Designing a helical minibinder against arsenate reductase

An arginine stood out on a helix near the C-terminus of the target, arsenate reductase from Actinomycetes. Its long, positively charged side chain bordered a patch of nonpolar residues, with two aspartates nearby. None of the binders described here was made or assayed, so every structure and outcome is a prediction.

Target sequence: MTSWTPDACTLPTAEQPLRVAEFDALFADAVQRVERPGDGRLRLVLDGAAEERARELAERETRCCSFFTFAFTSAREGEDTVVMEVTVPDEHAAVVEAMADRAEAVRSTS

Starting binder, 73 residues: NLNPPAEAYYLEIHFYLAAGLEEKALKAVRYAREELSEDEFKEVMDELKKNYPEYAGKVETLERELEEWLAAQ

Computed backbone of the complex, before any changes:
């Protein structure tokens, strides 16, 4: 019943590019692997040094009325990595497909 | 602020263009035009051009290609 409204969205539209640019920078700086489980899910295996930065970005995105859901999974023993899982509702699955394609493109050119 | 469907298309189109995947971007533009109101669609396309000057020309090209596709329907 409650219509969609951004709770923390005192952020003007002009700040959306900063958050999107932060995703691009994270992809370029930290993504080691991109995994595509399907069903509106994307897993980004990140350099462990990027965990705090990735968590902060996810928190800001969640606060700003995002349809994204983020989950972080601990690195496997012996790996200095963190897995960032991005999930969207089924009707927006193309967003995570596009994110995955972008992350792959940035990783392969680095 | 864009509503959730408009924001989703904004992000999808951005990431495809940033990845150099123009055919996928065009497909997303076509779906956006069908699903969003004219005002919402214009806002998405205008925000992309405003926020990303580096591919604003590609956005304009997608807009022209959309017009051609619509004229052929």
């Amino acid at each position: 019943m409650t219509s969609w409204t951004p709770d923390a969205c005192t952020l003007p539209t002009a700040e959306q590019p900063l958050r999107v640019a932060e995703f691009d920078a994270l992809f370029a700086d930290a993504v080691q692997r991109v995994e595509r489980p399907g069903d509106g899910r994307l897993r980004l295996v990140l350099d462990g040094a990027a965990e705090e930065r990735a968590r902060e970005l996810a928190e800001r995105e969640t606060r700003c009325c995002s349809f994204f859901t983020f989950a972080f999974t601990s690195a496997r023993e012996g790996e200095d990595t963190v897995v960032m899982e991005v999930t969207v509702p089924d009707e927006h699955a193309a967003v995570v497909e596009a994110m995955a394609d972008r992350a792959e493109a940035v990783r392969s050119t680095s | 602020n864009l509503n959730p469907p408009a924001e989703a298309y904004y992000l999808e189109i951005h990431f495809y263009l940033a990845a150099g995947l123009e055919e996928k971007a065009l497909k997303a533009v076509r779906y956006a035009r069908e699903e969003l109101s004219e005002d919402e669609f214009k806002e998405v396309m205008d925000e992309l051009k405003k926020n990303y000057p580096e591919y604003a020309g590609k956005v304009e090209t997608l807009e022209r290609e959309l017009e051609e596709w619509l004229a052929a329907q």

The binder laid its first helix across this patch, with F15 reaching toward the arginine, target R102. Each trial altered the template, meaning the best design so far, and was compared with it.

Trial 1 introduced P5A/L11Q, after which the complex was predicted to be far less stable. In the binder's first helix, P5 had only grazed target H92, while L11 had rested against target F68 and V95. The variant could not be placed reliably. A polar amide in that greasy spot was the likelier cause, although the two changes were not separated.

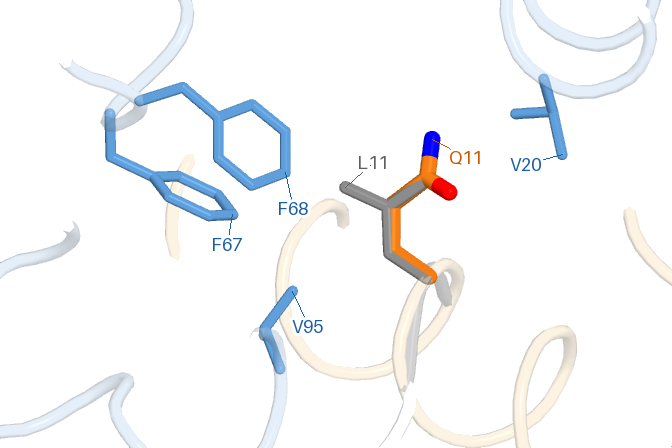
Binder L11Q overlaid on the earlier pose near target F68 and V95, with the old side chain gray, the new one orange and target residues blue. Here and below, any dashes link polar atoms that lie close in one sampled model; the text follows the consensus of the predictions, so the two can differ.

Trial 2 made E12A, and the predicted binding outlook was strongly negative. Binder E12, on the first helix, had lain against target A94 and V95, and with alanine no convincing binding mode emerged. Glutamate's methylene groups may have covered surface that alanine could not reach, but such modest contacts did not fully explain so large a loss.

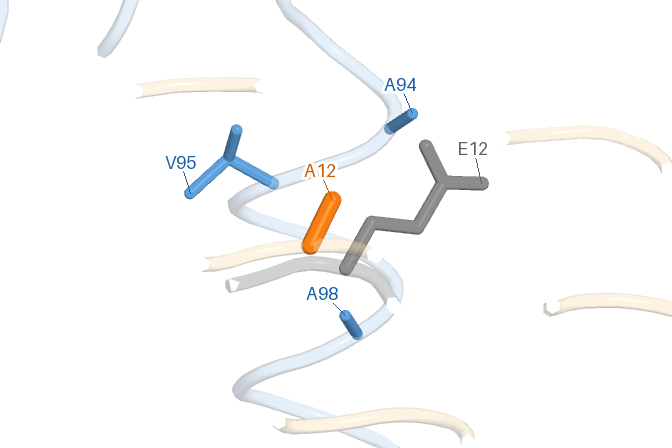
Binder E12A beside target A94, V95 and A98.

In trial 3, the E7M/N51D variant was predicted to bind more tightly than the template. Binder E7, early in the first helix, had touched target F67 while sitting close to the like charge of target E61. Methionine removed that charge, kept F67 and reached target L11, which binder L2 now also touched. Position 51, in the third helix, met target P17 before and after, while binder E12 lost V95. Replacing a repelled charge with a nonpolar chain plausibly helped, though neither change was tried alone. Both were carried forward.

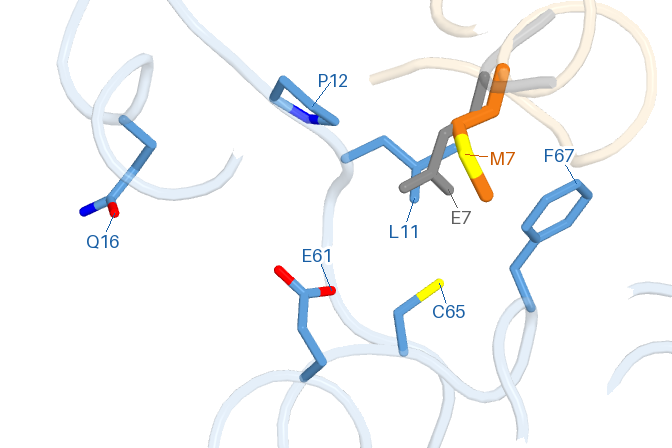
Binder E7M among target L11, E61 and F67.

Following E12D/A19V in trial 4, the modelled complex was much less stable. Binder E12 had contacted target A94, and A19, at the end of the first helix, had sat against target R102. No dependable pose was found. Aspartate shortens the side chain, valine adds a branch, and both suit helices less well than the residues they replaced, so either could have been responsible.

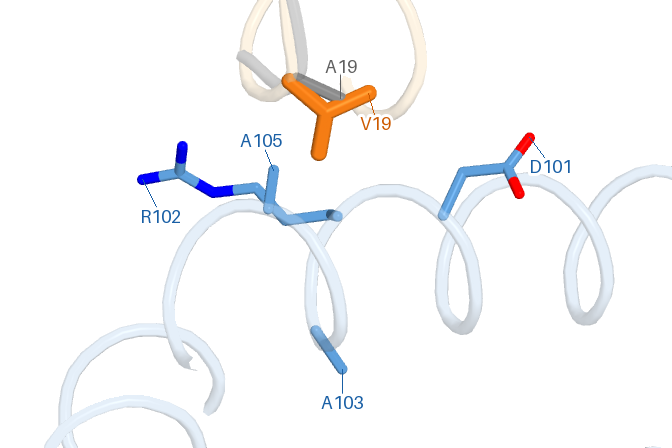
Binder A19V overlaid on the earlier pose near target D101, R102 and A105.

For F15E in trial 5, the computed binding outlook was sharply unfavorable. Binder F15 had nestled among target V20, A98, M99 and the stem of R102, and the variant had no clear placement. Pairing glutamate with arginine can look attractive, but here it probably meant burying a charge in a largely nonpolar pocket and giving up the ring that filled it.

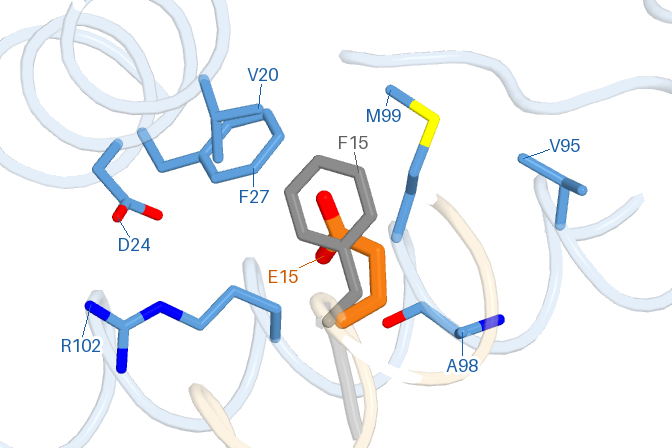
Binder F15E overlaid on the earlier pose among target V20, A98, M99 and R102.

The P4L/Y16D variant of trial 6 was expected to bind far more weakly than the template. Binder P4, at the start of the first helix, had brushed target F67 and H92, while Y16 had covered target A98 and D101. The model could not settle on a complex. Losing the ring and putting a negative charge beside D101 offered a reasonable explanation, though P4L may have contributed.

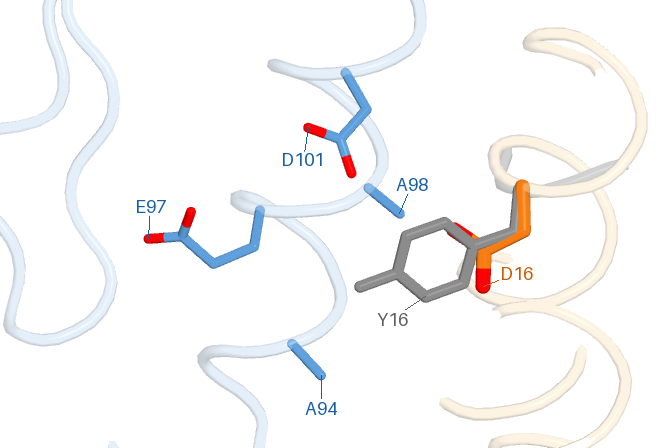
Binder Y16D near target E97, A98 and D101.

Trial 7 made A19V alone, and the predicted complex was far less stable. The close contact between binder A19 and target R102 gave way to an uncertain pose. Valine branches right beside the backbone, so it may have crowded the arginine or strained the end of the helix. This change was therefore enough to account for trial 4, leaving the effect of E12D unknown.

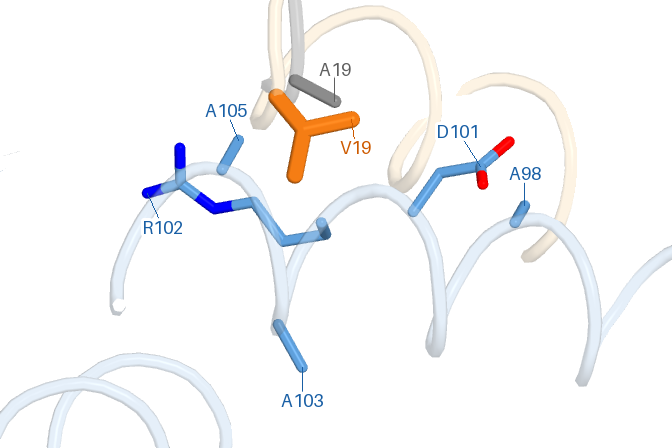
Binder A19V overlaid on the earlier pose beside target A98, D101 and R102.

Trial 8 combined A8D/E12D, with a strongly negative predicted outlook for binding. One helical turn apart, binder A8 had fitted against target F67 and H92, and E12 against A94. The variant found no trustworthy position. A carboxylate pressed against F67 would likely be costly, and two aspartates could also have weakened the helix.

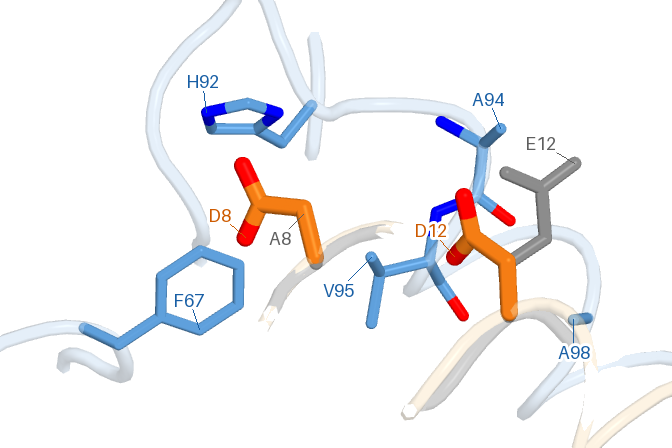
Binder A8D/E12D overlaid on the earlier pose near target F67, H92 and A94.

In trial 9, the K24L variant was predicted to bind less tightly than the template. Binder K24, in the second helix, had formed a salt bridge with target D101, whereas leucine touched A94 in a shifted pose. New contacts arose with target R19, S66 and H92, but binder M7 lost F67 and A8 lost H92. The salt bridge seemed to have helped hold the binder in register.

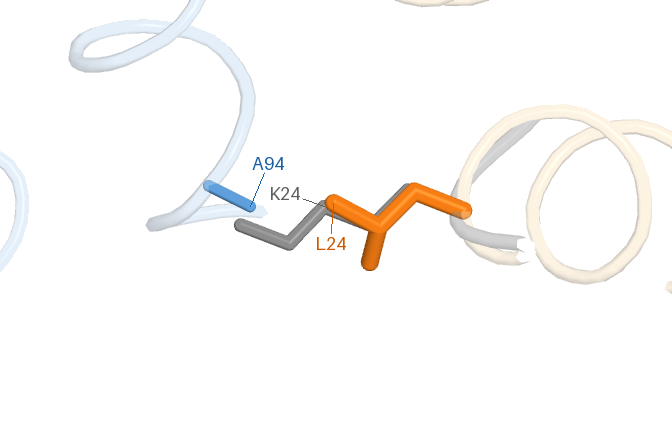
Binder K24L near target A94, with the old binder overlaid on the new pose.

Following H14Y in trial 10, the complex was computed to be more stable. Binder H14, midway along the first helix, had leaned on target V20. Tyrosine kept that contact and also lay against target D24, forming a hydrogen bond to it. A longer ring with a polar tip apparently suited this border between nonpolar and acidic surface. Although binder L2 and Y10 lost contacts with target L11 and P12, respectively, H14Y joined the template.

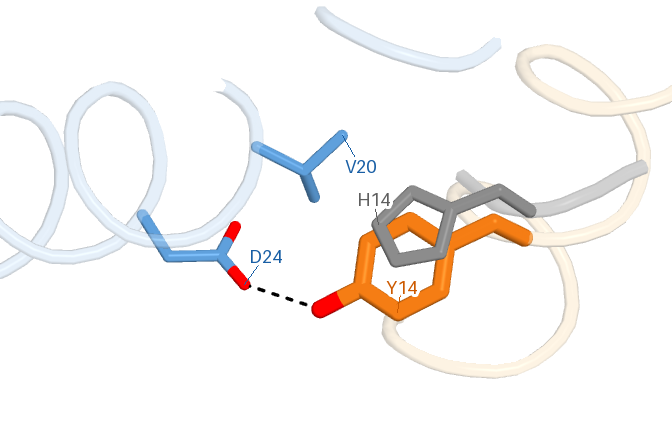
Binder H14Y next to target V20 and D24.

Trial 11 brought L11W/A19R, and the predicted binding outlook was negative. The binder adopted a different pose. Where its L11 had met target F68 and V95, tryptophan spread over V20, F27, V95, A98, M99 and R102, much of it formerly the territory of binder F15. Binder A19 had touched target D101 and R102; arginine formed a salt bridge with D101 but approached the like charge of target R36. The larger residues perhaps could not fit the original arrangement, and their new contacts did not compensate.

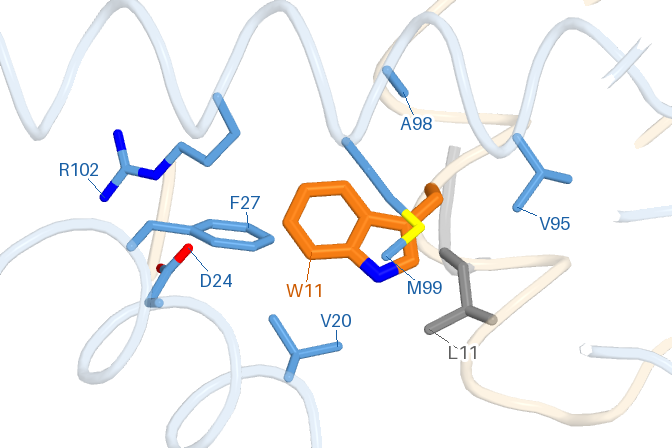
Binder L11W among target V20, F27, V95, A98, M99 and R102.

The L11V/Y52L variant of trial 12 was expected to bind about as tightly as the template. Binder V11 kept target V95 but no longer reached F68, and position 52, in the loop after the third helix, lost its contact with target P17. Binder F15 gained target D24, while Y14 lost its hydrogen bond there and Y10 lost target Q16. A smaller nonpolar residue thus seemed tolerable at 11, though the contacts did not explain why the losses cost so little. The template was retained.

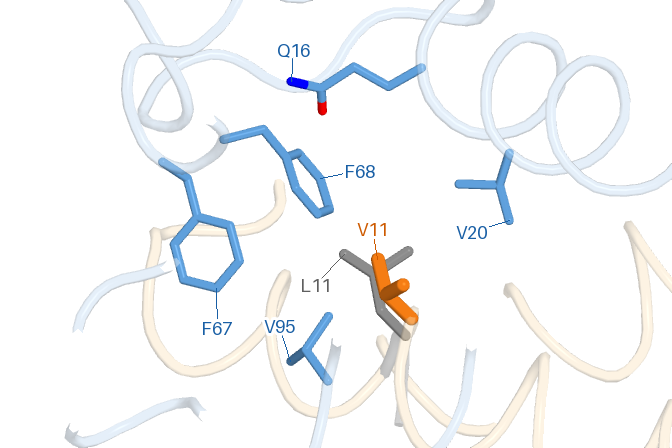
Binder L11V near target F67, F68 and V95.

After L2M/F15L in trial 13, the modelled complex was far less stable. Binder L2, in the N-terminal loop, had skimmed target T10 and T13, and methionine made no lasting contact. Binder F15 had reached target V20, F27, A98, M99 and R102, but leucine kept only A98 and M99. The pose slid, losing contacts with target Q16, P17 and D101. Leucine probably underfilled the pocket, though it was not tested alone.

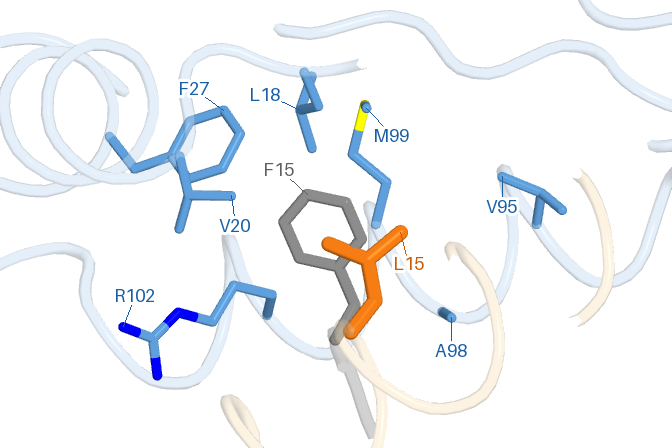
Binder F15L among target V20, F27, A98, M99 and R102.

For E12M/F15L in trial 14, the predicted binding outlook was very poor. Binder E12 had bordered target A94 and F15 had filled its pocket, but the variant could not be docked with any certainty. E12M clouded the interpretation, yet this second loss with F15L suggested that nonpolar character alone was insufficient at 15.

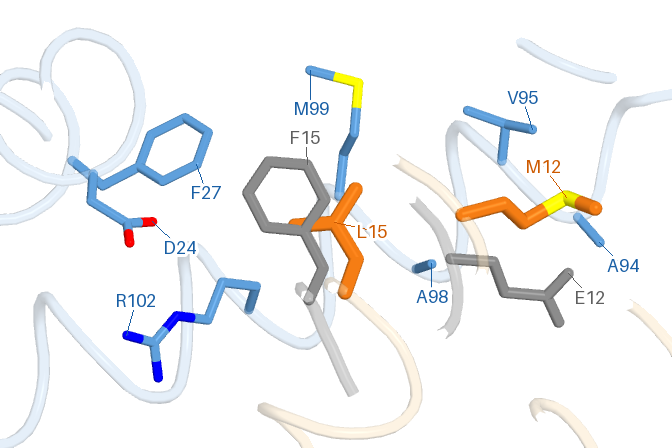
Binder E12M/F15L near target F27, A94, M99 and R102.

In trial 15, the Y52F/E54Q variant was predicted to bind more tightly than the template. Binder Y52 had touched target P17, and phenylalanine reached both P17 and V20. Position 54, in the fourth helix, made no persistent target contact with either residue. Dropping the hydroxyl may have let the ring settle onto nonpolar surface, although removing a negative charge could also have helped against this acidic target. Both changes were kept.

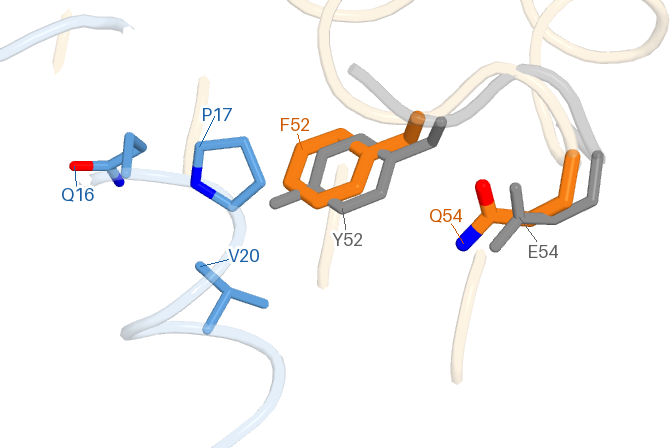
Binder Y52F/E54Q with target Q16, P17 and V20.

Following L11W/F52Y in trial 16, the complex was predicted to be much less stable. Unlike binder L11, tryptophan missed target V95, touching V20, F23 and F68. The restored tyrosine only grazed target P17 and V20, where phenylalanine had sat firmly. Binder E12 and F15 gained target V95 and F27, respectively, without rescuing the variant. Excess bulk at 11 fitted both tryptophan results, but the reversal at 52 may have shared the blame.

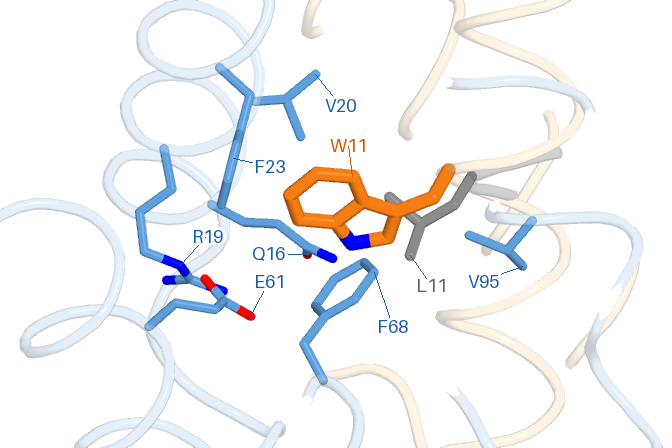
Binder L11W among target V20, F23, F68 and V95.

The best design was that of trial 15, carrying E7M/H14Y/N51D/Y52F/E54Q. Its interface was modelled with confidence, and its predicted binding was far better than that of the starting binder.

Final sequence: NLNPPAMAYYLEIYFYLAAGLEEKALKAVRYAREELSEDEFKEVMDELKKDFPQYAGKVETLERELEEWLAAQ

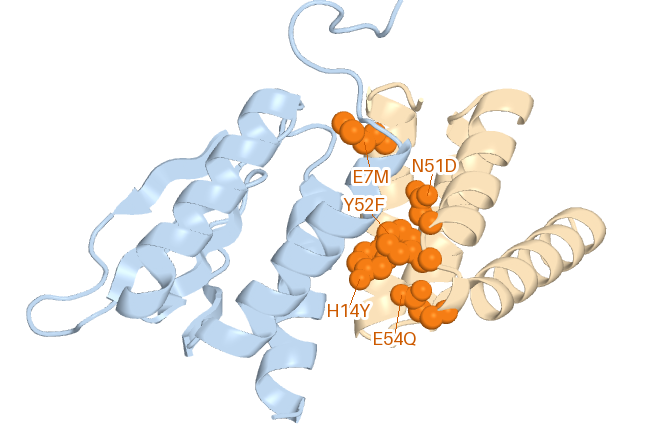
The final complex, with the target pale blue, the binder pale orange and side chains differing from the start as orange spheres.

Overall, the predictions favored a binder whose first helix carried the interface. They favored phenylalanine at 15 against target A98, M99 and R102, a modest nonpolar residue at 11 by target V95, and tyrosine at 14 bridging target V20 and D24. Binder positions 12, 19 and 24 did best with glutamate by target A94, alanine against R102 and lysine paired with D101. Evidence from paired changes also supported methionine at 7 and alanine at 8 against target F67, tyrosine at 16 over A98 and D101, and phenylalanine at 52 on P17 and V20.

The predictions argued against charge at 15, alanine at 12, valine at 19 and loss of the salt bridge at 24. With less certainty, they also disfavored leucine at 15, glutamine or tryptophan at 11, and acidic residues at 7, 8 or 16.